A minibinder against an ImmA/IrrE metallo-endopeptidase

The target was an ImmA/IrrE family metallo-endopeptidase from Actinomycetes.

Target sequence: MTLDELVAHAEEQGLRVVWRDLGRRSGELTRAGLVVVNHRKSTLTQRITIAHEVGHHWHGHDWTRAHDVERDERQADLYAARLLIDPHAMERAAAVVGCHPGAIARELGVTTHLVTLWLEQPQPSTRCGLIA

Starting binder sequence: SIEVYPKINSSLANYGLTLDNVTEESLKEVVEIMDFTGVEKELGTRFHDLGEVSVENIVVTEDEVTFDGTREYETSKGEEIIVHLDITLRKAQ

The two are predicted to dock like this:
Amino acid sequence: MTLDELVAHAEEQGLRVVWRDLGRRSGELTRAGLVVVNHRKSTLTQRITIAHEVGHHWHGHDWTRAHDVERDERQADLYAARLLIDPHAMERAAAVVGCHPGAIARELGVTTHLVTLWLEQPQPSTRCGLIA
Amino acid sequence: SIEVYPKINSSLANYGLTLDNVTEESLKEVVEIMDFTGVEKELGTRFHDLGEVSVENIVVTEDEVTFDGTREYETSKGEEIIVHLDITLRKAQ
Repeated sequence: MTLDELVAHAEEQGLRVVWRDLGRRSGELTRAGLVVVNHRKSTLTQRITIAHEVGHHWHGHDWTRAHDVERDERQADLYAARLLIDPHAMERAAAVVGCHPGAIARELGVTTHLVTLWLEQPQPSTRCGLIA
Repeated sequence: SIEVYPKINSSLANYGLTLDNVTEESLKEVVEIMDFTGVEKELGTRFHDLGEVSVENIVVTEDEVTFDGTREYETSKGEEIIVHLDITLRKAQ
């Protein structure tokens, strides 16, 4: 999923994506429905950031109230994994590089963490399902 | 800022690398995609912002590559964290 496709996905959810210099920060989701992405980051980081922040929006996370930060972050990460990792792309990557999460992550342009989360979820059978 | 010094032992195959295709760029990619959930749990915080990735002191032998990686980021409370990685990637046996 390209940056343009991720922006389109965010807009379908009623969000806007804007690009700013955020110093060392990767991005944020505002209460006004703005996904702010640091234009200084790598394409990998920018894609993951958009997917993750849309995940917070989709789950209705509200960081201004008492909340379980760890649960909210896991839900946003899982949303990002499902959005960024297509089952057919996973199968094609595994066929090329084997069932190595780091190698798959490099092939798909995501993190090892997102690959591992994706493989832990119930899904159609893949060649890597036997690793879990 | 908070500074931590984890040691990472893994394989070249886990990142789709061989000894003859190791570059500064491919090793930066390894650091950028690396899973830090164990370090986050030990520190009791999530790494919400990914800092800059750098790699140094790359040594390639017949059996492995070793290198130092650095990642900078901050917590949700604005605390700066610097992670100094000591990484070994071994050739498959």

All structures and outcomes here were predicted by computer, not measured in an assay.

The first round put asparagine in place of the binder's Gly16, glutamine in place of Met34 and tyrosine in place of Gly51. The loop backbone at Gly16 had hydrogen-bonded to target Arg106, while Met34 and Gly51 grazed target Thr112 and Lys41, respectively. The target was predicted to be engaged far worse than by the starting design, which remained the current lead. No reliable pose emerged. Either glycine site may have lacked room, but no single mutation could be blamed.

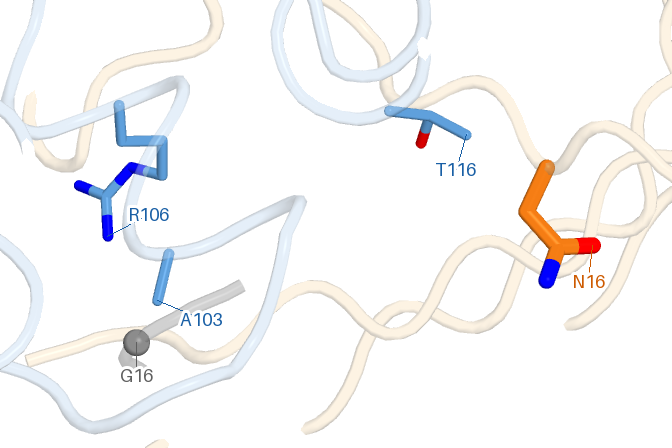
Asparagine in place of Gly16, laid onto the earlier pose near target Ala103, Arg106 and Thr116, with the old residue gray, the new orange and the target's blue. These views use one predicted model apiece and draw its polar contacts as dashes; the text goes by what most predictions agree on, which may be fewer bonds.

The second round tried histidine in place of Glu32 and glutamine in place of Met34. From the first helix, Glu32 had hydrogen-bonded to target Ser42 and Thr45 and rested against Leu44. The pair fell far below the current lead in the prediction. Its placement was uncertain, leaving the cause unresolved.

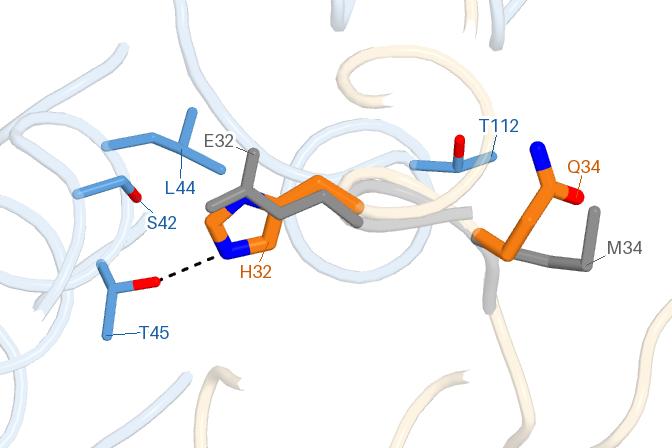
Histidine in place of Glu32 and glutamine in place of Met34, with target Ser42, Leu44, Thr45 and Thr112.

Next came phenylalanine in place of Met34, serine in place of Glu52 and arginine in place of Glu72. The first two had only brushed the target, whereas Glu72 formed a salt bridge with its Arg24. Modelled binding was severely impaired, with no dependable pose. Repulsion between arginines was one possible contributor.

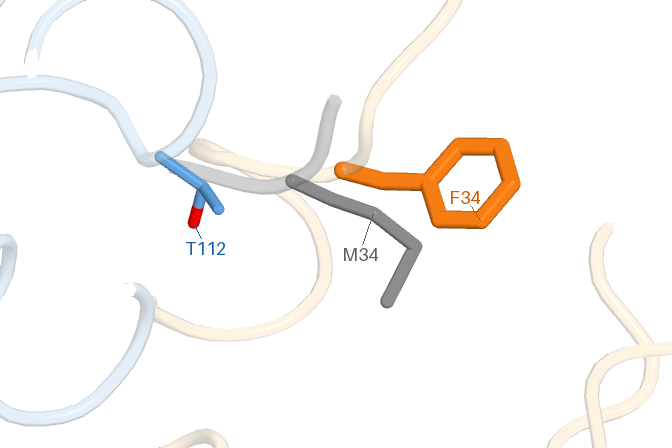
Phenylalanine in place of Met34, laid onto the earlier pose beside target Thr112.

The fourth round changed that bridging residue alone, with leucine in place of Glu72 on the fourth strand. The complex was expected to be less stable. Leucine still lay against target Arg24, suggesting that nonpolar contact could not make up for the charge pair.

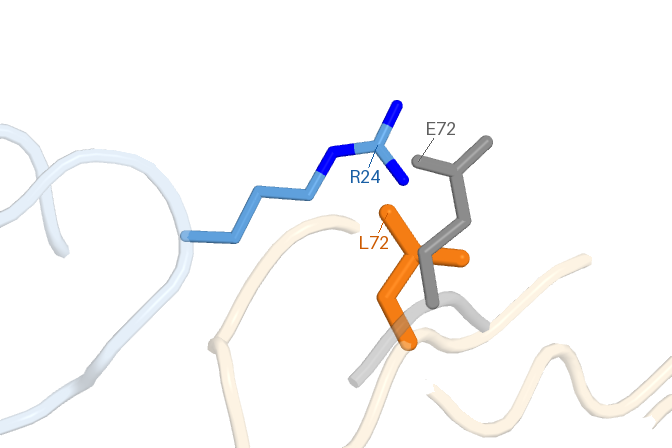
Leucine in place of Glu72, beside target Arg24.

The fifth round combined glutamine in place of Asn14 with asparagine in place of Ile33. Asn14 had made backbone hydrogen bonds to target Gly102 and Ala103. Ile33, on the first helix, had nestled against target Gly102, Ala105, Arg106 and Thr111 while its backbone bonded to Thr112. Predicted affinity was far lower, and the binder found no clear position. A polar amide probably suited the isoleucine's niche poorly, though its effect was not isolated.

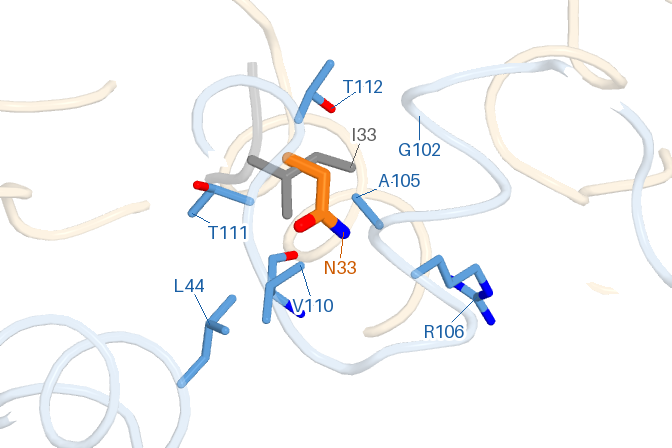
Asparagine in place of Ile33, among target Gly102, Ala105, Arg106, Thr111 and Thr112.

The sixth round introduced aspartate in place of Asn14, the loop residue bonded to target Gly102 and Ala103, and leucine in place of Glu32, beside target Ser42, Leu44 and Thr45. With these, the target was predicted to be engaged better, and both were carried forward. Asp14 kept the backbone bonds and added a hydrogen bond to target His100, while Leu32 retained only the contact with Leu44. A carboxylate suits a histidine partner and leucine a nonpolar one, so either could have helped.

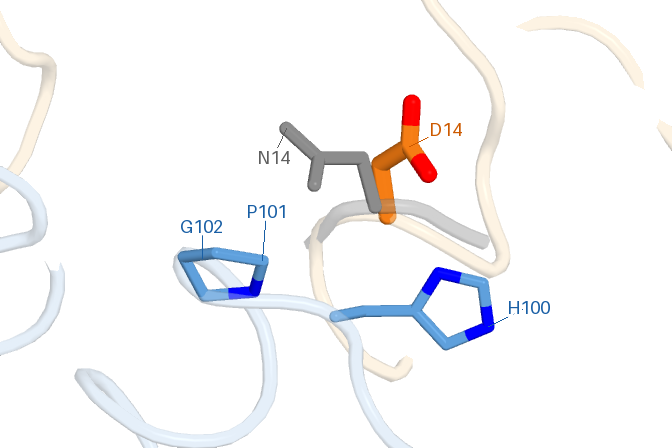
Aspartate in place of Asn14, near target His100, Pro101 and Gly102.

The seventh round placed aspartate at Tyr15 and tyrosine at Asp35, both in binder loops. Tyr15 had touched target Gly102 and bonded through its backbone to Arg106, and Asp35 had lain against target Thr112 and His113. The variant greatly underperformed the current lead in the computation. No trustworthy pose remained, perhaps because one site lost an aromatic ring or the other could not house one.

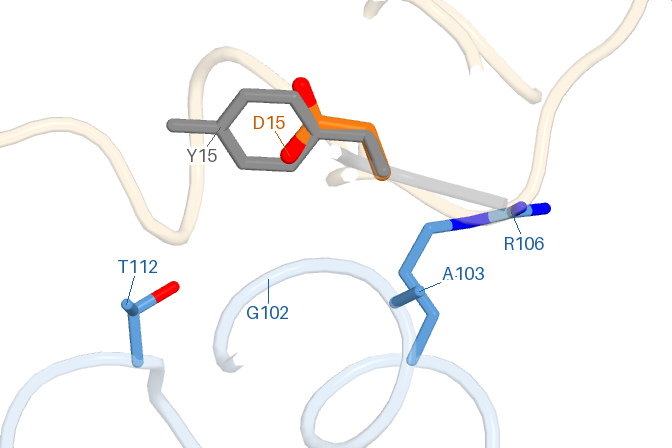
Aspartate in place of Tyr15, laid onto the earlier pose near target Gly102, Ala103 and Arg106.

The eighth round used isoleucine in place of Leu32, which touched target Leu44, and methionine in place of Ile33, which sat against target Ala105, Arg106 and Thr111. Modelled binding was greatly weakened, and the binder could not be placed reliably. Both side chains stayed hydrophobic, so shape probably mattered on this helix.

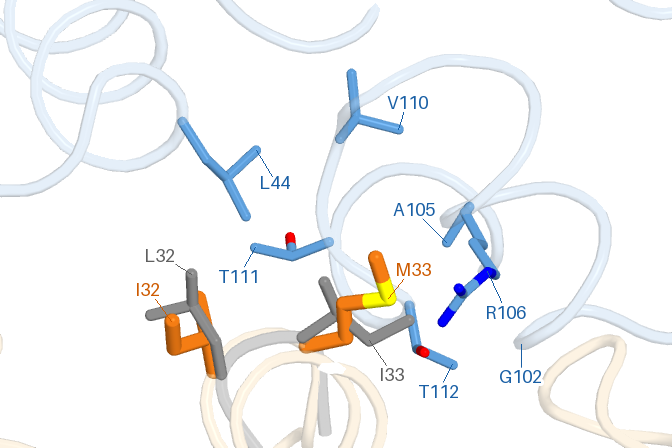
Isoleucine in place of Leu32 and methionine in place of Ile33, with target Leu44, Ala105, Arg106 and Thr111.

The ninth round put leucine in place of Asp14, the partner of target His100, Gly102 and Ala103. A far less stable complex was predicted, without a well-defined pose. Leucine's side chain cannot accept a hydrogen bond, and this site appeared to need a polar group.

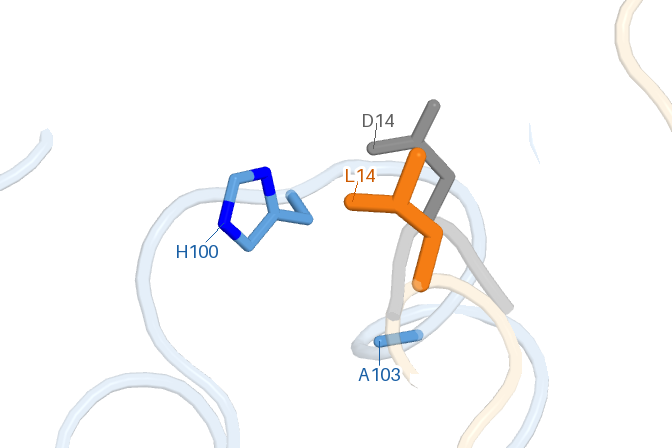
Leucine in place of Asp14, near target His100 and Ala103.

The tenth round tried aspartate in place of Glu52, a third-strand residue with no persistent target contact. Computed affinity was higher, and the mutation was kept. Asp52 formed a salt bridge with target Lys41, although binder Leu50 lost its backbone bond to that lysine. The shorter side chain presumably held the same charge in a more useful place.

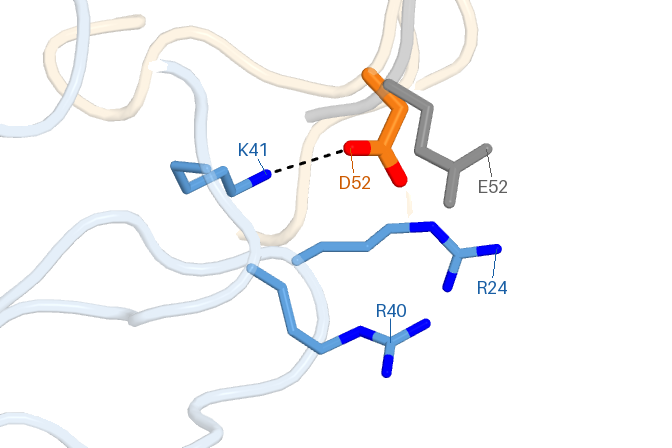
Aspartate in place of Glu52, with target Arg24, Arg40 and Lys41.

The eleventh round put lysine in place of Ile2, on the first strand and without a regular partner on the target. Predicted engagement was better, and this variant became the current lead. Lys2 made no lasting contact either. Binder Asp49 gained a hydrogen bond to target Ser26, while binder Asp35 and Arg46 lost contacts with target His113 and Asp77, respectively. These shifts did not clearly explain the gain.

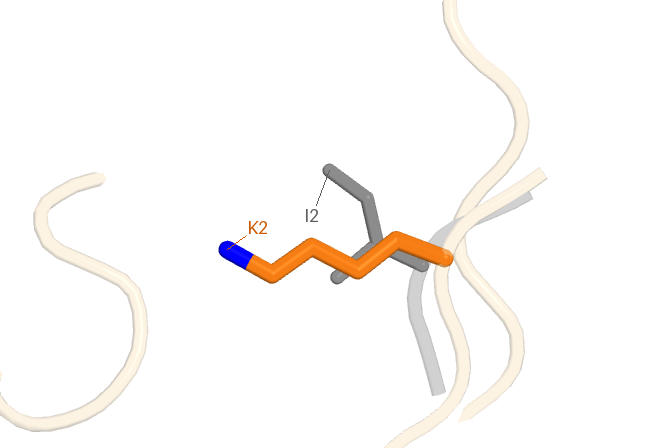
Lysine in place of Ile2, with no target residue near enough to draw.

The twelfth round tested leucine in place of Asp14 in the new background, where the aspartate bonded to target His100 and Ala103. Its predicted standing was far below the current lead. Again no credible pose appeared, strengthening the case for polarity here.

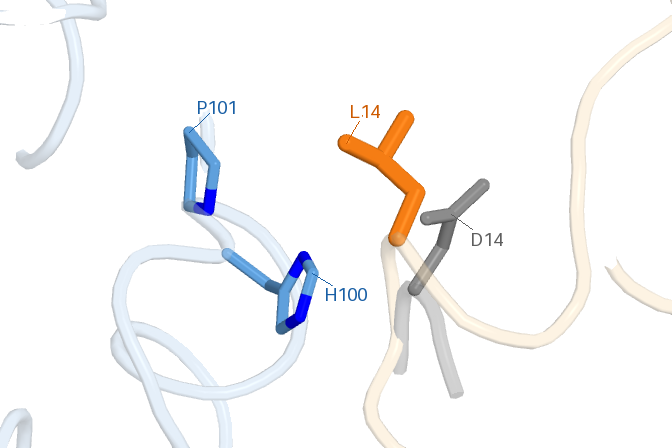
Leucine in place of Asp14, near target His100 and Pro101.

The thirteenth round restored asparagine in place of Asp14, glutamate in place of Leu32 and glutamate in place of Asp52, at sites contacting target His100, Leu44 and Lys41, respectively. Modelled binding was sharply impaired. All three contacts vanished, and binder Leu17 parted from target Arg106. Several original interactions returned, including the Glu32 hydrogen bonds, but apparently could not compensate.

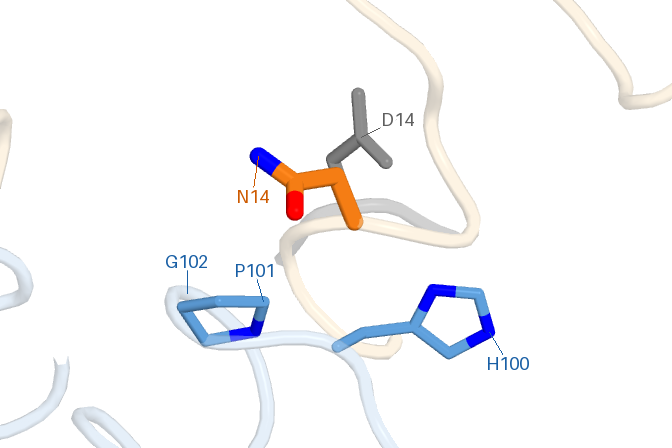
Asparagine in place of Asp14, near target His100, Pro101 and Gly102.

The fourteenth round paired arginine in place of Glu72 with glutamine in place of Glu74. Glu72 had bridged to target Arg24, and Glu74 had skimmed target Arg24 and Arg25. The complex was expected to be much less stable. Arg72 now lay close to Arg24, and Gln74 against Arg25. Removing two acids and adding a positive charge at this basic patch likely outweighed gains elsewhere, including a bridge from binder Asp52 to Arg24.

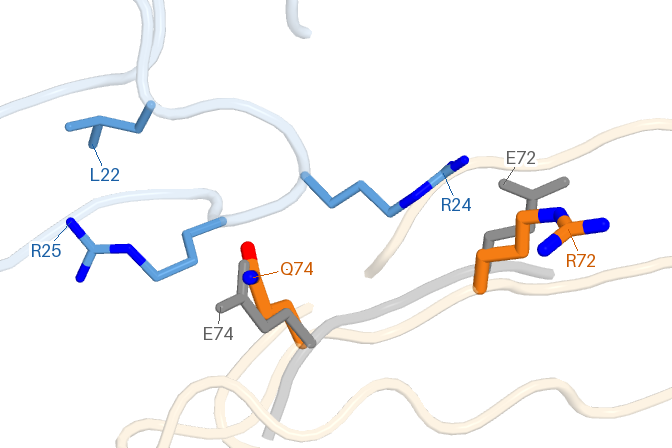
Arginine in place of Glu72 and glutamine in place of Glu74, with target Leu22, Arg24 and Arg25.

The fifteenth round brought serine in place of Thr37 on the second helix, tyrosine in place of Phe47 in a loop, and valine in place of Gly51 on the third strand. Only Gly51 had held a steady contact, a backbone bond to target Lys41. Predicted affinity rose, and all three were kept. Ser37 met target His113, Tyr47 met target Thr111, and Val51 leaned on target Arg24 while preserving the backbone bond. Binder Asp35 gained a hydrogen bond to His113, though some contacts lapsed, including that of Leu32 with target Leu44. The new packing probably helped, but the credit could not be divided.

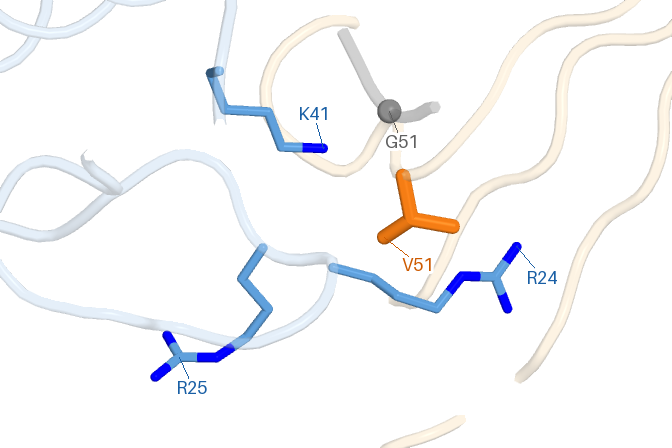
Valine in place of Gly51, with target Arg24, Arg25 and Lys41.

The sixteenth round put tryptophan in place of Glu29, a first-helix residue salt-bridged to target Arg106, and glutamine in place of Ser37, against target His113. The target was predicted to be engaged far worse than by the current lead. Trp29 touched target Leu44 and Arg106, and Gln37 hydrogen-bonded to His113, but binder Asp35 and Arg46 lost hydrogen bonds to target His113 and His52. These losses and the missing salt bridge plausibly cost more than the larger side chains supplied.

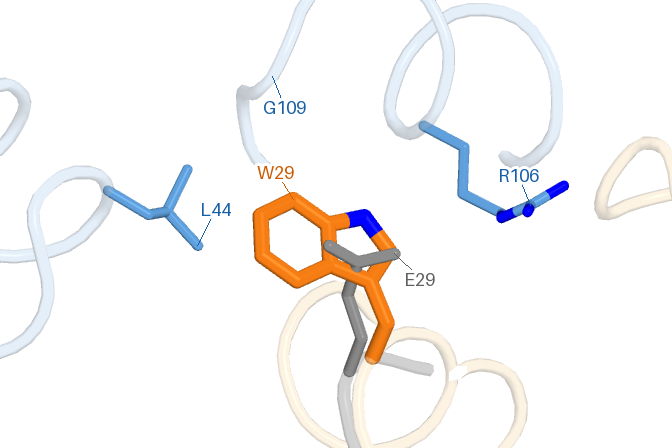
Tryptophan in place of Glu29, with target Leu44, Arg106 and Gly109.

The seventeenth round tried asparagine in place of Val51, which contacted target Arg24 and Lys41. It underperformed the current lead in the prediction. Both contacts survived, but the hydrogen bonds from binder Asp35 and Arg46 to the target histidines again disappeared. Valine favors strand geometry and may have steadied the wider interface.

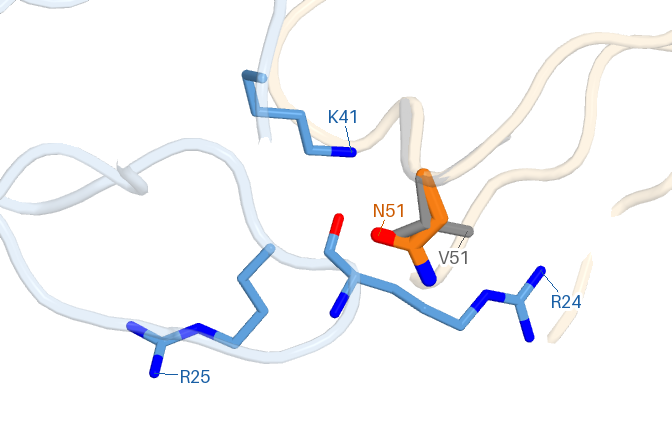
Asparagine in place of Val51, with target Arg24, Arg25 and Lys41.

The best design was therefore that of the fifteenth round, predicted to bind far better than the start. It carried Lys2, Asp14, Leu32, Ser37, Tyr47, Val51 and Asp52.

Final binder sequence: SKEVYPKINSSLADYGLTLDNVTEESLKEVVLIMDFSGVEKELGTRYHDLVDVSVENIVVTEDEVTFDGTREYETSKGEEIIVHLDITLRKAQ

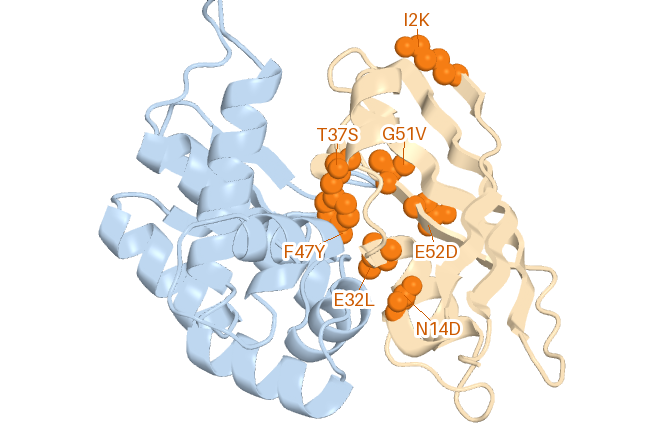
The final complex, with the target pale blue, the binder pale orange and side chains that differ from the start as orange spheres.

The predictions favored a binder that gripped the target from His100 to His113. That grip used aspartate at binder position 14, backbone hydrogen bonds from positions 14 to 16, glutamate at 29 opposite target Arg106, a closely fitted isoleucine at 33, and Asp35 with a small Ser37 beside target His113. At the target's basic Arg24 and Lys41, they favored an acid at binder position 72 and valine at 51. Aspartate at 52 was also preferred, although its bridge was absent from the final model. In that model, binder Tyr47 rested on target Thr111, the binder's own Lys41 and Arg46 paired with target Glu70 and Glu73, and binder His48 bonded to target His52 and Asp77, though none of these was tested alone.

The predictions disfavored leucine at binder position 14, loss of the negative charge at 72 and asparagine at 51. Mutations at 15, 16, 29 and 33 to 35 also fared badly, but only in combinations, so the case for leaving each untouched was less certain.